Side-chain replacements in a nanobody against a baseplate J/gp47 family protein

Target, a bacterial baseplate J/gp47 family protein (possibly one domain of it): DAVRPVGSTFGVFAPVLVTANEAMATTTASGYKHAAIVALVQAAVQSYINGLVIGQTLPYTKLSQLAYGASPAVTNVTGITLNGGTADLTATNQQVIKAGTISVT

Starting nanobody: QVQLQESGGGLVQAGGSLRLSCAASGIPISQAHMAWYRQTPGKQRERIAIIFDDGRTLYVDSVKGRFTISRDDAKNTMYLQMNSLIPEDTAVYYCNLREGSSISPEEFWGRGTQVTVSS

The two are predicted to dock like this:
């Protein structure tokens, strides 16, 4: 649980959550177990999204970078969607993006 | 049509250095992810370094600190500076280009350049 820096109960407002639902299909190099590589990709994507701060945009282009960066065994990434499309997911200074469903196949 | 041409391979003594180049045509490399792969006989290709469309780089542990991937957008060319070479680095090195973010990104390969490191 995070530290709570503000003392007033009624004067403290949590940011509005913006849910990021993400899907992608991956190809795994021969000699690696696909399920293990998928798990690494899923964890990398989830960790990145949940580390975003208030007002920080999740660029659509970051998703492929996260997949390739999760393991050198990732040889292709296709079908990437963010909330059903290809647009960046933005957040205002009152919003923070959090991971929803992260579907990696 | 996208084309990739590697150069700079050859024979080098252990401890030496080589610089590989991959000249690309048909797509600005600033819009793509580019990578170096290598392959030894009887083994599958392995990705050893990648440079993303925004210029960030990642390396496998076996080459970290010895190899540097870079690019020159004006020359549309990617490089791999290979220092402190060891015989285990002997392989055919391949240039790889993938379109950046797309639902159906295309992938392209060069023909490869041989690097041989003698002890």
């Amino acid at each position: 649980d995070a530290v709570r820096p503000v003392g007033s109960t009624f004067g403290v407002f949590a940011p509005v959550l913006v849910t990021a639902n993400e899907a992608m299909a991956t190809t795994t190099a021969s000699g690696y177990k696909h399920a293990a590589i998928v798990a690494l990709v899923q964890a990398a994507v989830q960790s990145y999204i949940n580390g975003l701060v208030i007002g920080q945009t999740l660029p659509y282009t970051k998703l492929s970078q996260l997949a390739y960066g999760a393991s050198p065994a990732v040889t292709n990434v296709t079908g990437i969607t963010l909330n059903g499309g290809t647009a960046d997911l933005t957040a205002t200074n009152q919003q923070v993006i959090k991971a929803g469903t992260i579907s990696v196949t | 049509q996208v084309q990739l041409q590697e150069s700079g391979g050859g024979l080098v003594q252990a401890g030496g250095s080589l610089r590989l180049s991959c000249a690309a045509s048909g797509i600005p490399i600033s819009q793509a992810h580019m990578a170096w792969y290598r392959q030894t006989p009887g083994k599958q290709r392995e990705r050893i370094a990648i440079i993303f469309d925004d210029g960030r780089t990642l390396y496998v542990d076996s080459v970290k600190g010895r190899f540097t991937i870079s690019r020159d957008d004006a020359k549309n060319t990617m490089y791999l500076q290979m220092n402190s070479l060891i015989p285990e680095d002997t392989a055919v090195y391949y240039c790889n280009l993938r379109e950046g973010s797309s639902i159906s990104p295309e992938e392209f390969w060069g023909r490869g350049t041989q690097v041989t490191v003698s002890s």

The site comprises a helical stretch of the target including T61, K62, S64, Q65, Y68 and G69, a strand running from T75 to T78, and nearby loops. Numbering is sequential along each chain and follows no antibody scheme. All structures are modelled, and every effect comes from comparing computed interfaces, not from measurement. Each variant is built on the baseline, the best design so far, and compared with it.

1. Q: What happens with I50→Y/R98→S, in the binder's CDR2 and CDR3?

A: The pair is predicted to be strongly deleterious. In the baseline both residues lie against target Y68, and R98 also hydrogen-bonds to Y68 and the target's T75 backbone. The variant cannot be placed reliably, and neither replacement can be blamed alone.

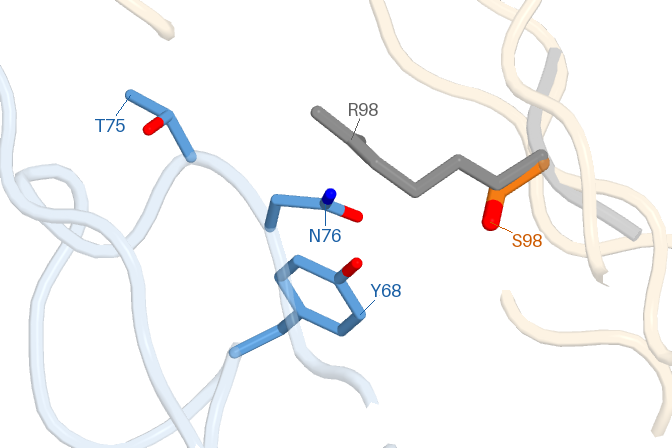
R98→S overlaid on the earlier pose near target Y68, T75 and N76, with the old side chain gray, the new one orange and target residues blue. Each close-up shows one of several predicted models, with close polar atoms joined by dashes; the discussion ignores those that don't recur across predictions.

2. Q: How does F52→W, in CDR2, fare?

A: It brings a large predicted loss. F52 rests against target Q65 and Y68, whereas the tryptophan variant has no dependable binding arrangement. The larger ring may not fit against the helix.

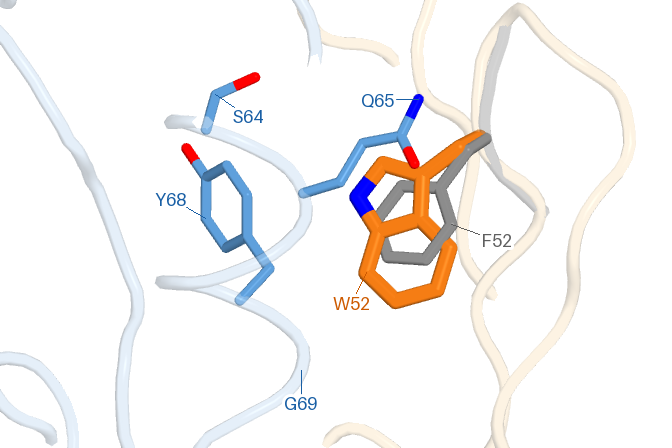
F52→W overlaid on the earlier pose, with target S64, Q65, Y68 and G69.

3. Q: What about F52→H/S101→T, in CDR2 and CDR3?

A: This is computed to be highly unfavorable, with no trustworthy docking. A smaller, polar ring replaces the phenyl against target Q65 and Y68, while S101 only grazes target Y60 and T61. Histidine is the likelier cause, though it is not tested alone.

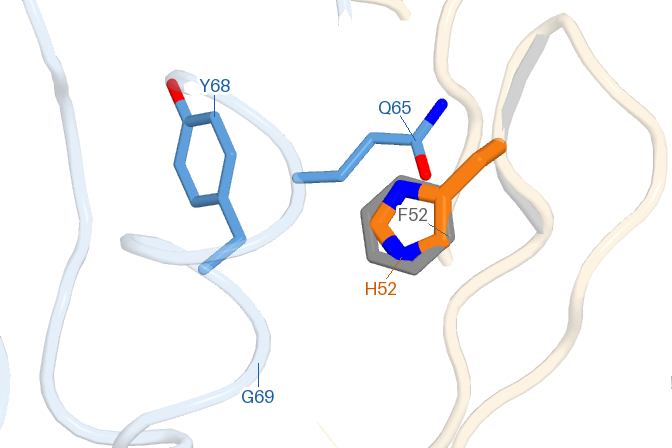
F52→H set on the earlier pose beside target Q65, Y68 and G69.

4. Q: What does R98→Q do by itself?

A: It gives a large predicted loss, and the binder's placement becomes uncertain. Glutamine is shorter and uncharged, and may not reproduce arginine's contacts with target Y68 and T75 in this design.

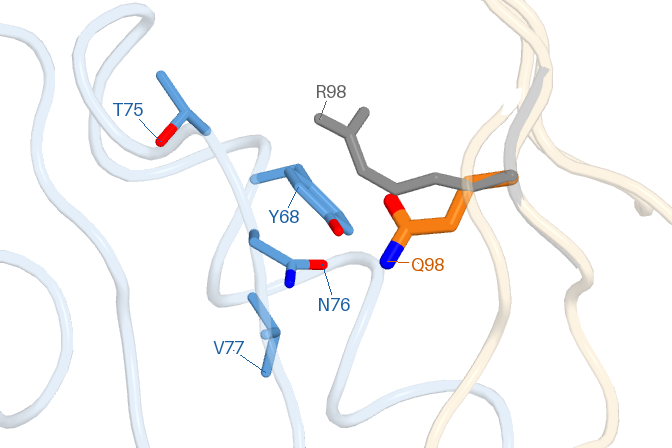
R98→Q overlaid on the earlier pose, with target Y68, T75, N76 and V77.

5. Q: And D54→T/R98→Q, which adds a CDR2 replacement?

A: This too is predicted to be strongly deleterious. Binder D54 hydrogen-bonds to target Q65 in the baseline, but the variant's contacts cannot be read reliably. Since R98→Q does comparable harm alone, little is learned about threonine.

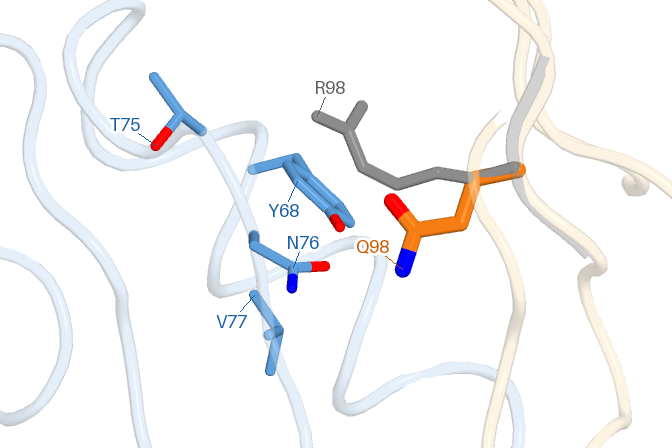
R98→Q from the double variant, set on the earlier pose near target Y68, T75, N76 and V77.

6. Q: What follows from R56→S/E107→Q, in CDR2 and CDR3?

A: The pair is predicted to be beneficial and becomes the baseline. R56 sits near the like charge of target K62; serine removes that pairing and hydrogen-bonds to target Q65. E107 only brushes target T75, whereas glutamine, whose amide can donate hydrogen bonds, bonds to its backbone. Binder R47 loses its packing against Y68. Either replacement, or both, could explain the gain.

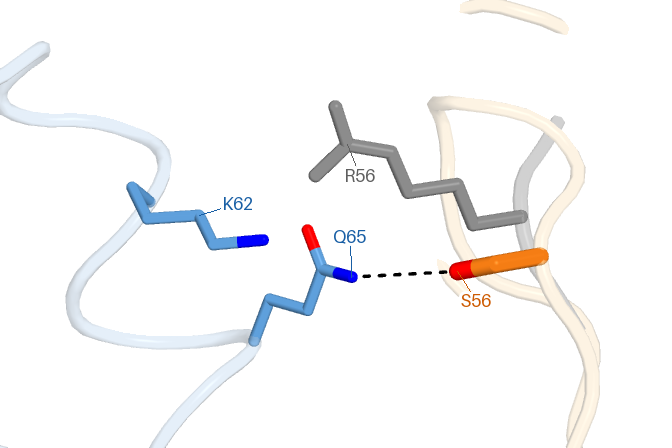
R56→S with target K62 and Q65.

7. Q: What is the effect of H33→F, in CDR1?

A: It is computed to be very unfavorable, leaving no credible complex. H33 hydrogen-bonds to target S64 while lying against Q65 and Y68. Phenylalanine keeps a ring but has no nitrogen to make that bond, which may explain the loss.

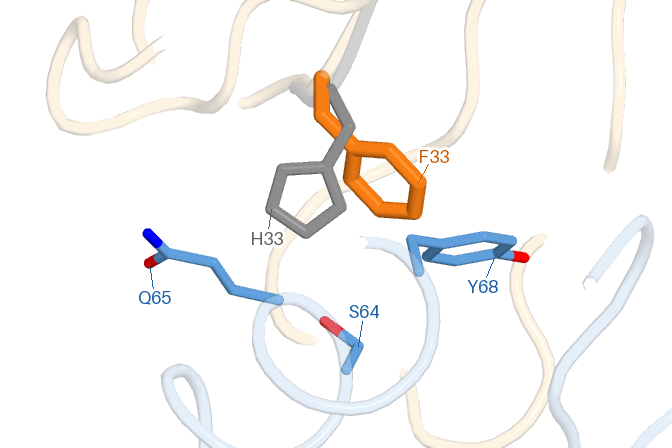
H33→F overlaid on the earlier pose, with target S64, Q65 and Y68.

8. Q: How does L58→V, in CDR2, compare?

A: It is predicted to be neutral, so L58 stays. Leucine covers target G69, which the shorter valine scarcely reaches. Meanwhile binder R47 regains its packing against target Y68 and binder Q107 bonds to target N76, perhaps compensating.

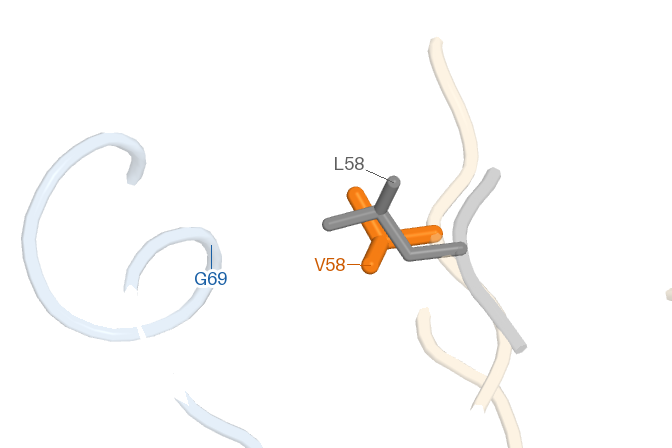
L58→V beside target G69.

9. Q: What does F52→R do?

A: The result is a large predicted loss, with no convincing placement. A flexible, charged chain replaces the ring against target Q65 and Y68. Together with the tryptophan and histidine variants, this suggests a need for a nonpolar ring of phenylalanine's size.

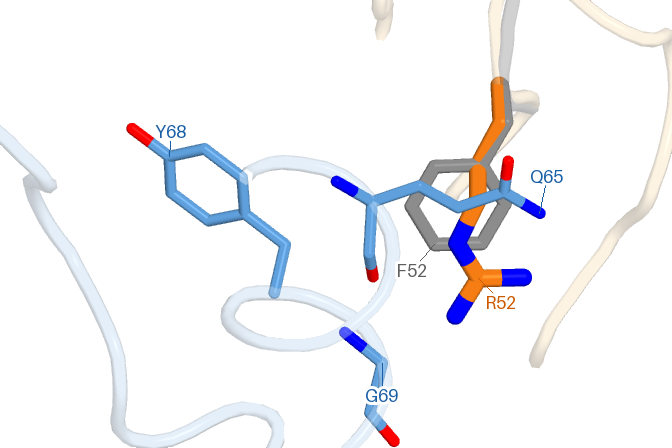
F52→R set on the earlier pose near target Q65, Y68 and G69.

10. Q: What comes of S56→T/P105→D, in CDR2 and CDR3?

A: The pair is computed to be unfavorable. T56 presses against target Q65 without serine's hydrogen bond, and D105 packs against target T78, which proline only skims. Binder R47 trades packing on target P72 for Y68, binder R98 loses its packing on Y68, and the backbone bond from binder I103 to target G79 disappears. Removing proline may loosen CDR3, but the two effects are not separated.

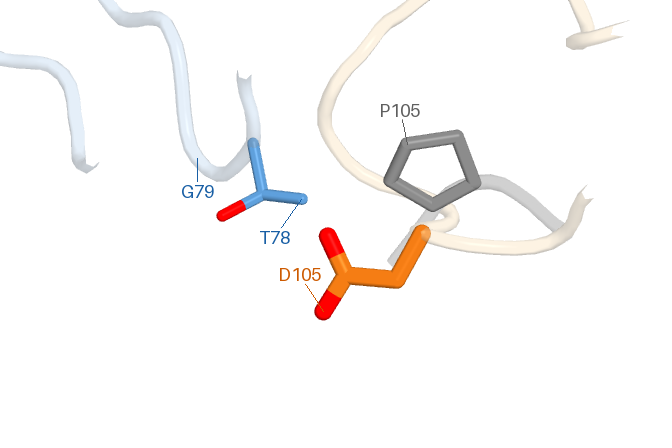
P105→D near target T78 and G79, with the old binder laid onto the new pose.

11. Q: How does D54→S, in CDR2, turn out?

A: No real change is predicted, and D54 is kept. In this baseline aspartate makes only glancing contact with target K62 and Q65. Serine bonds to Q65, but binder S56 stops doing so, apparently an even exchange.

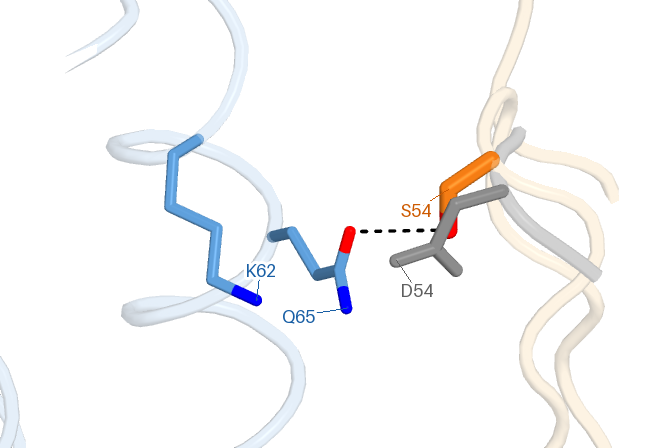
D54→S with target K62 and Q65.

12. Q: What happens with L58→E?

A: It is predicted to be strongly deleterious, and the model finds no reliable arrangement. Target G69 has no side chain to pair with a carboxylate. Since valine is tolerated, charge or polarity seems a likelier problem than the loss of leucine's exact shape.

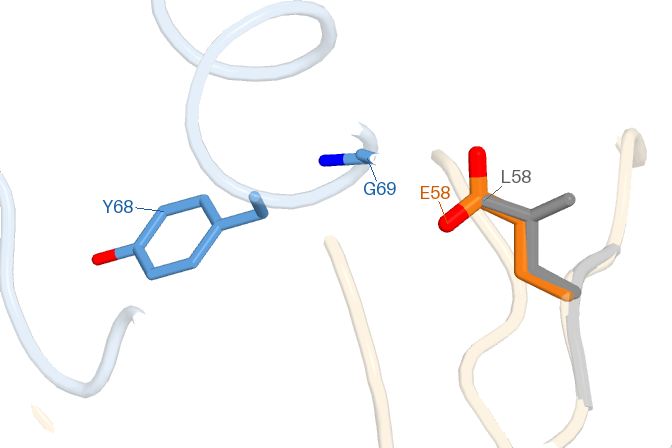
L58→E overlaid on the earlier pose, with target Y68 and G69.

13. Q: What does G100→V, in CDR3, do?

A: It yields a large predicted gain and is carried forward. Glycine offers a backbone hydrogen bond to target S64; valine instead packs against target T61. New bonds also join binder D53 to T61 and binder Q107 to target N76. The branched side chain probably fills open space and may steady the loop.

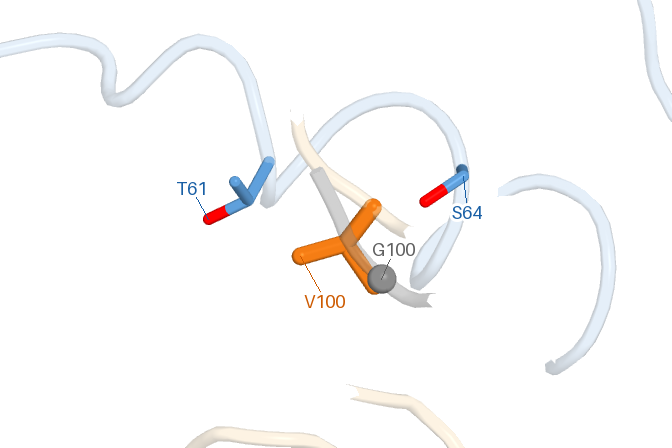
G100→V with target T61 and S64.

14. Q: How does V100→S compare at the same position?

A: It is computed to be unfavorable, so valine remains. Both side chains lie against target T61, so the contacts do not explain the difference. Valine's greater nonpolar surface may suit the threonine better.

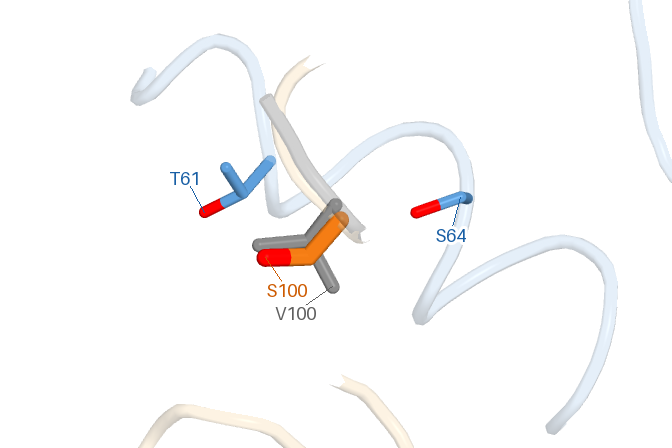
V100→S beside target T61 and S64.

15. Q: What about D54→L/S101→P, in CDR2 and CDR3?

A: Together they produce a large predicted loss. D54 bonds to target Q65 in the current baseline, while leucine cannot and settles against target P59. P101, like serine, hardly meets target T61, but it restricts the loop backbone. Either change could be responsible.

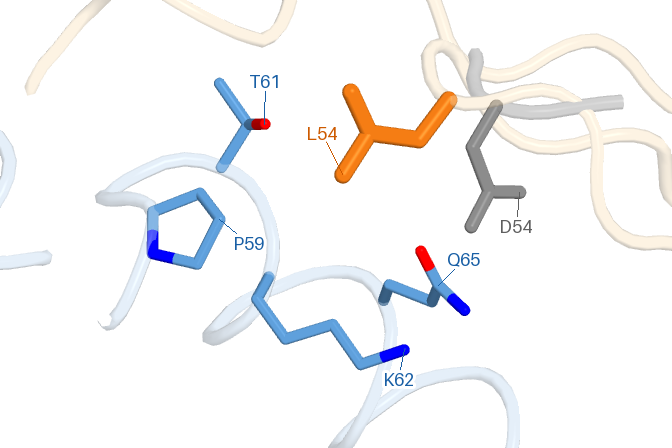
D54→L with target P59, T61, K62 and Q65.

16. Q: What is the effect of R98→E, in CDR3?

A: It is predicted to be deleterious and is not adopted. Glutamate keeps both packing and a hydrogen bond with target Y68, but the bond to the target's T75 backbone goes, as does the one between binder D53 and target T61. Binder R47 gains bonds to the backbone of target S71 and V74, and binder Q107 to Y68. These evidently do not compensate, perhaps because a carboxylate is costly to bury.

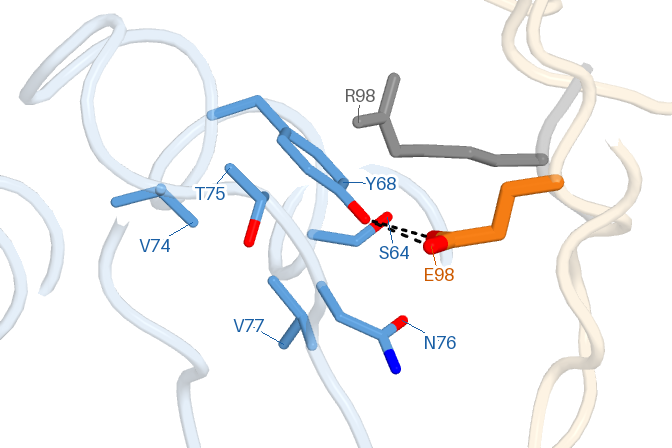
R98→E with target S64, Y68, V74, T75, N76 and V77.

17. Q: And what does R98→I do?

A: It is predicted to be beneficial and becomes the baseline. Isoleucine packs against target Y68 and gives up both of arginine's hydrogen bonds. Binder R47 and Q107 gain the same bonds as with glutamate, so those alone cannot explain the improvement. Nonpolar contact with the tyrosine plausibly does, which also fits the poor showing of glutamine, although that was tried on an earlier baseline.

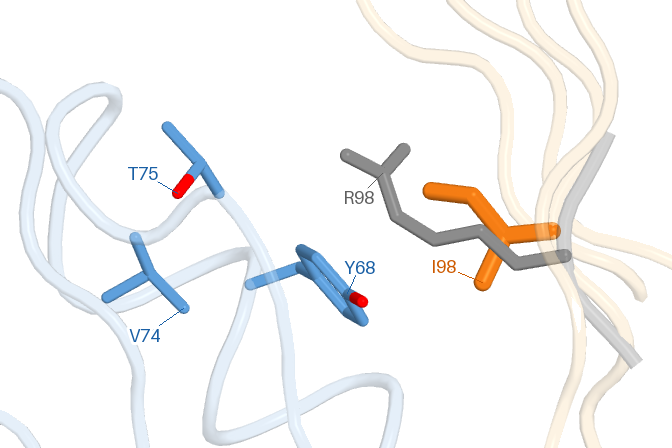
R98→I with target Y68, V74 and T75.

The best design carries R56→S/R98→I/G100→V/E107→Q. It shows a large predicted gain over the start and has a confidently modelled interface.

Its sequence: QVQLQESGGGLVQAGGSLRLSCAASGIPISQAHMAWYRQTPGKQRERIAIIFDDGSTLYVDSVKGRFTISRDDAKNTMYLQMNSLIPEDTAVYYCNLIEVSSISPEQFWGRGTQVTVSS

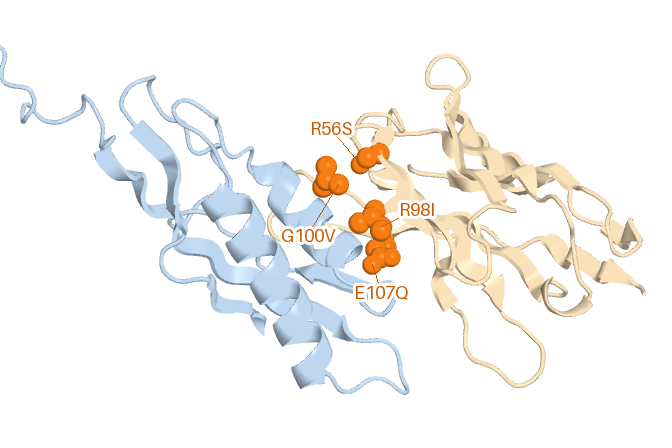
The whole final complex, with the target pale blue, the binder pale orange and side chains that differ from the start as orange spheres.

The predictions favor a binder that surrounds target Y68. Binder H33, R47, I50, F52 and I98 all lie against it, and Q107 hydrogen-bonds to it. Position 52 prefers phenylalanine, 33 a ring that can bond to target S64, and 98 a branched nonpolar side chain, with arginine workable. Valine at 100 suits target T61, and leucine or valine at 58 suits G69.

Around this core, the models favor small polar residues at binder 54 and 56 for target Q65, and an amide at 107 for T75 and N76, though S56 and Q107 are only introduced together. Binder R47 bonds to the target backbone at Y68, S71 and V74, and binder I103 pairs its backbone with target G79. Neither is varied, so their importance is inferred.

The predictions argue against tryptophan or arginine at 52, phenylalanine at 33, glutamate at 58 or 98, glutamine at 98, and glycine or serine at 100. More tentatively, they discourage histidine at 52 and a positive charge beside target K62.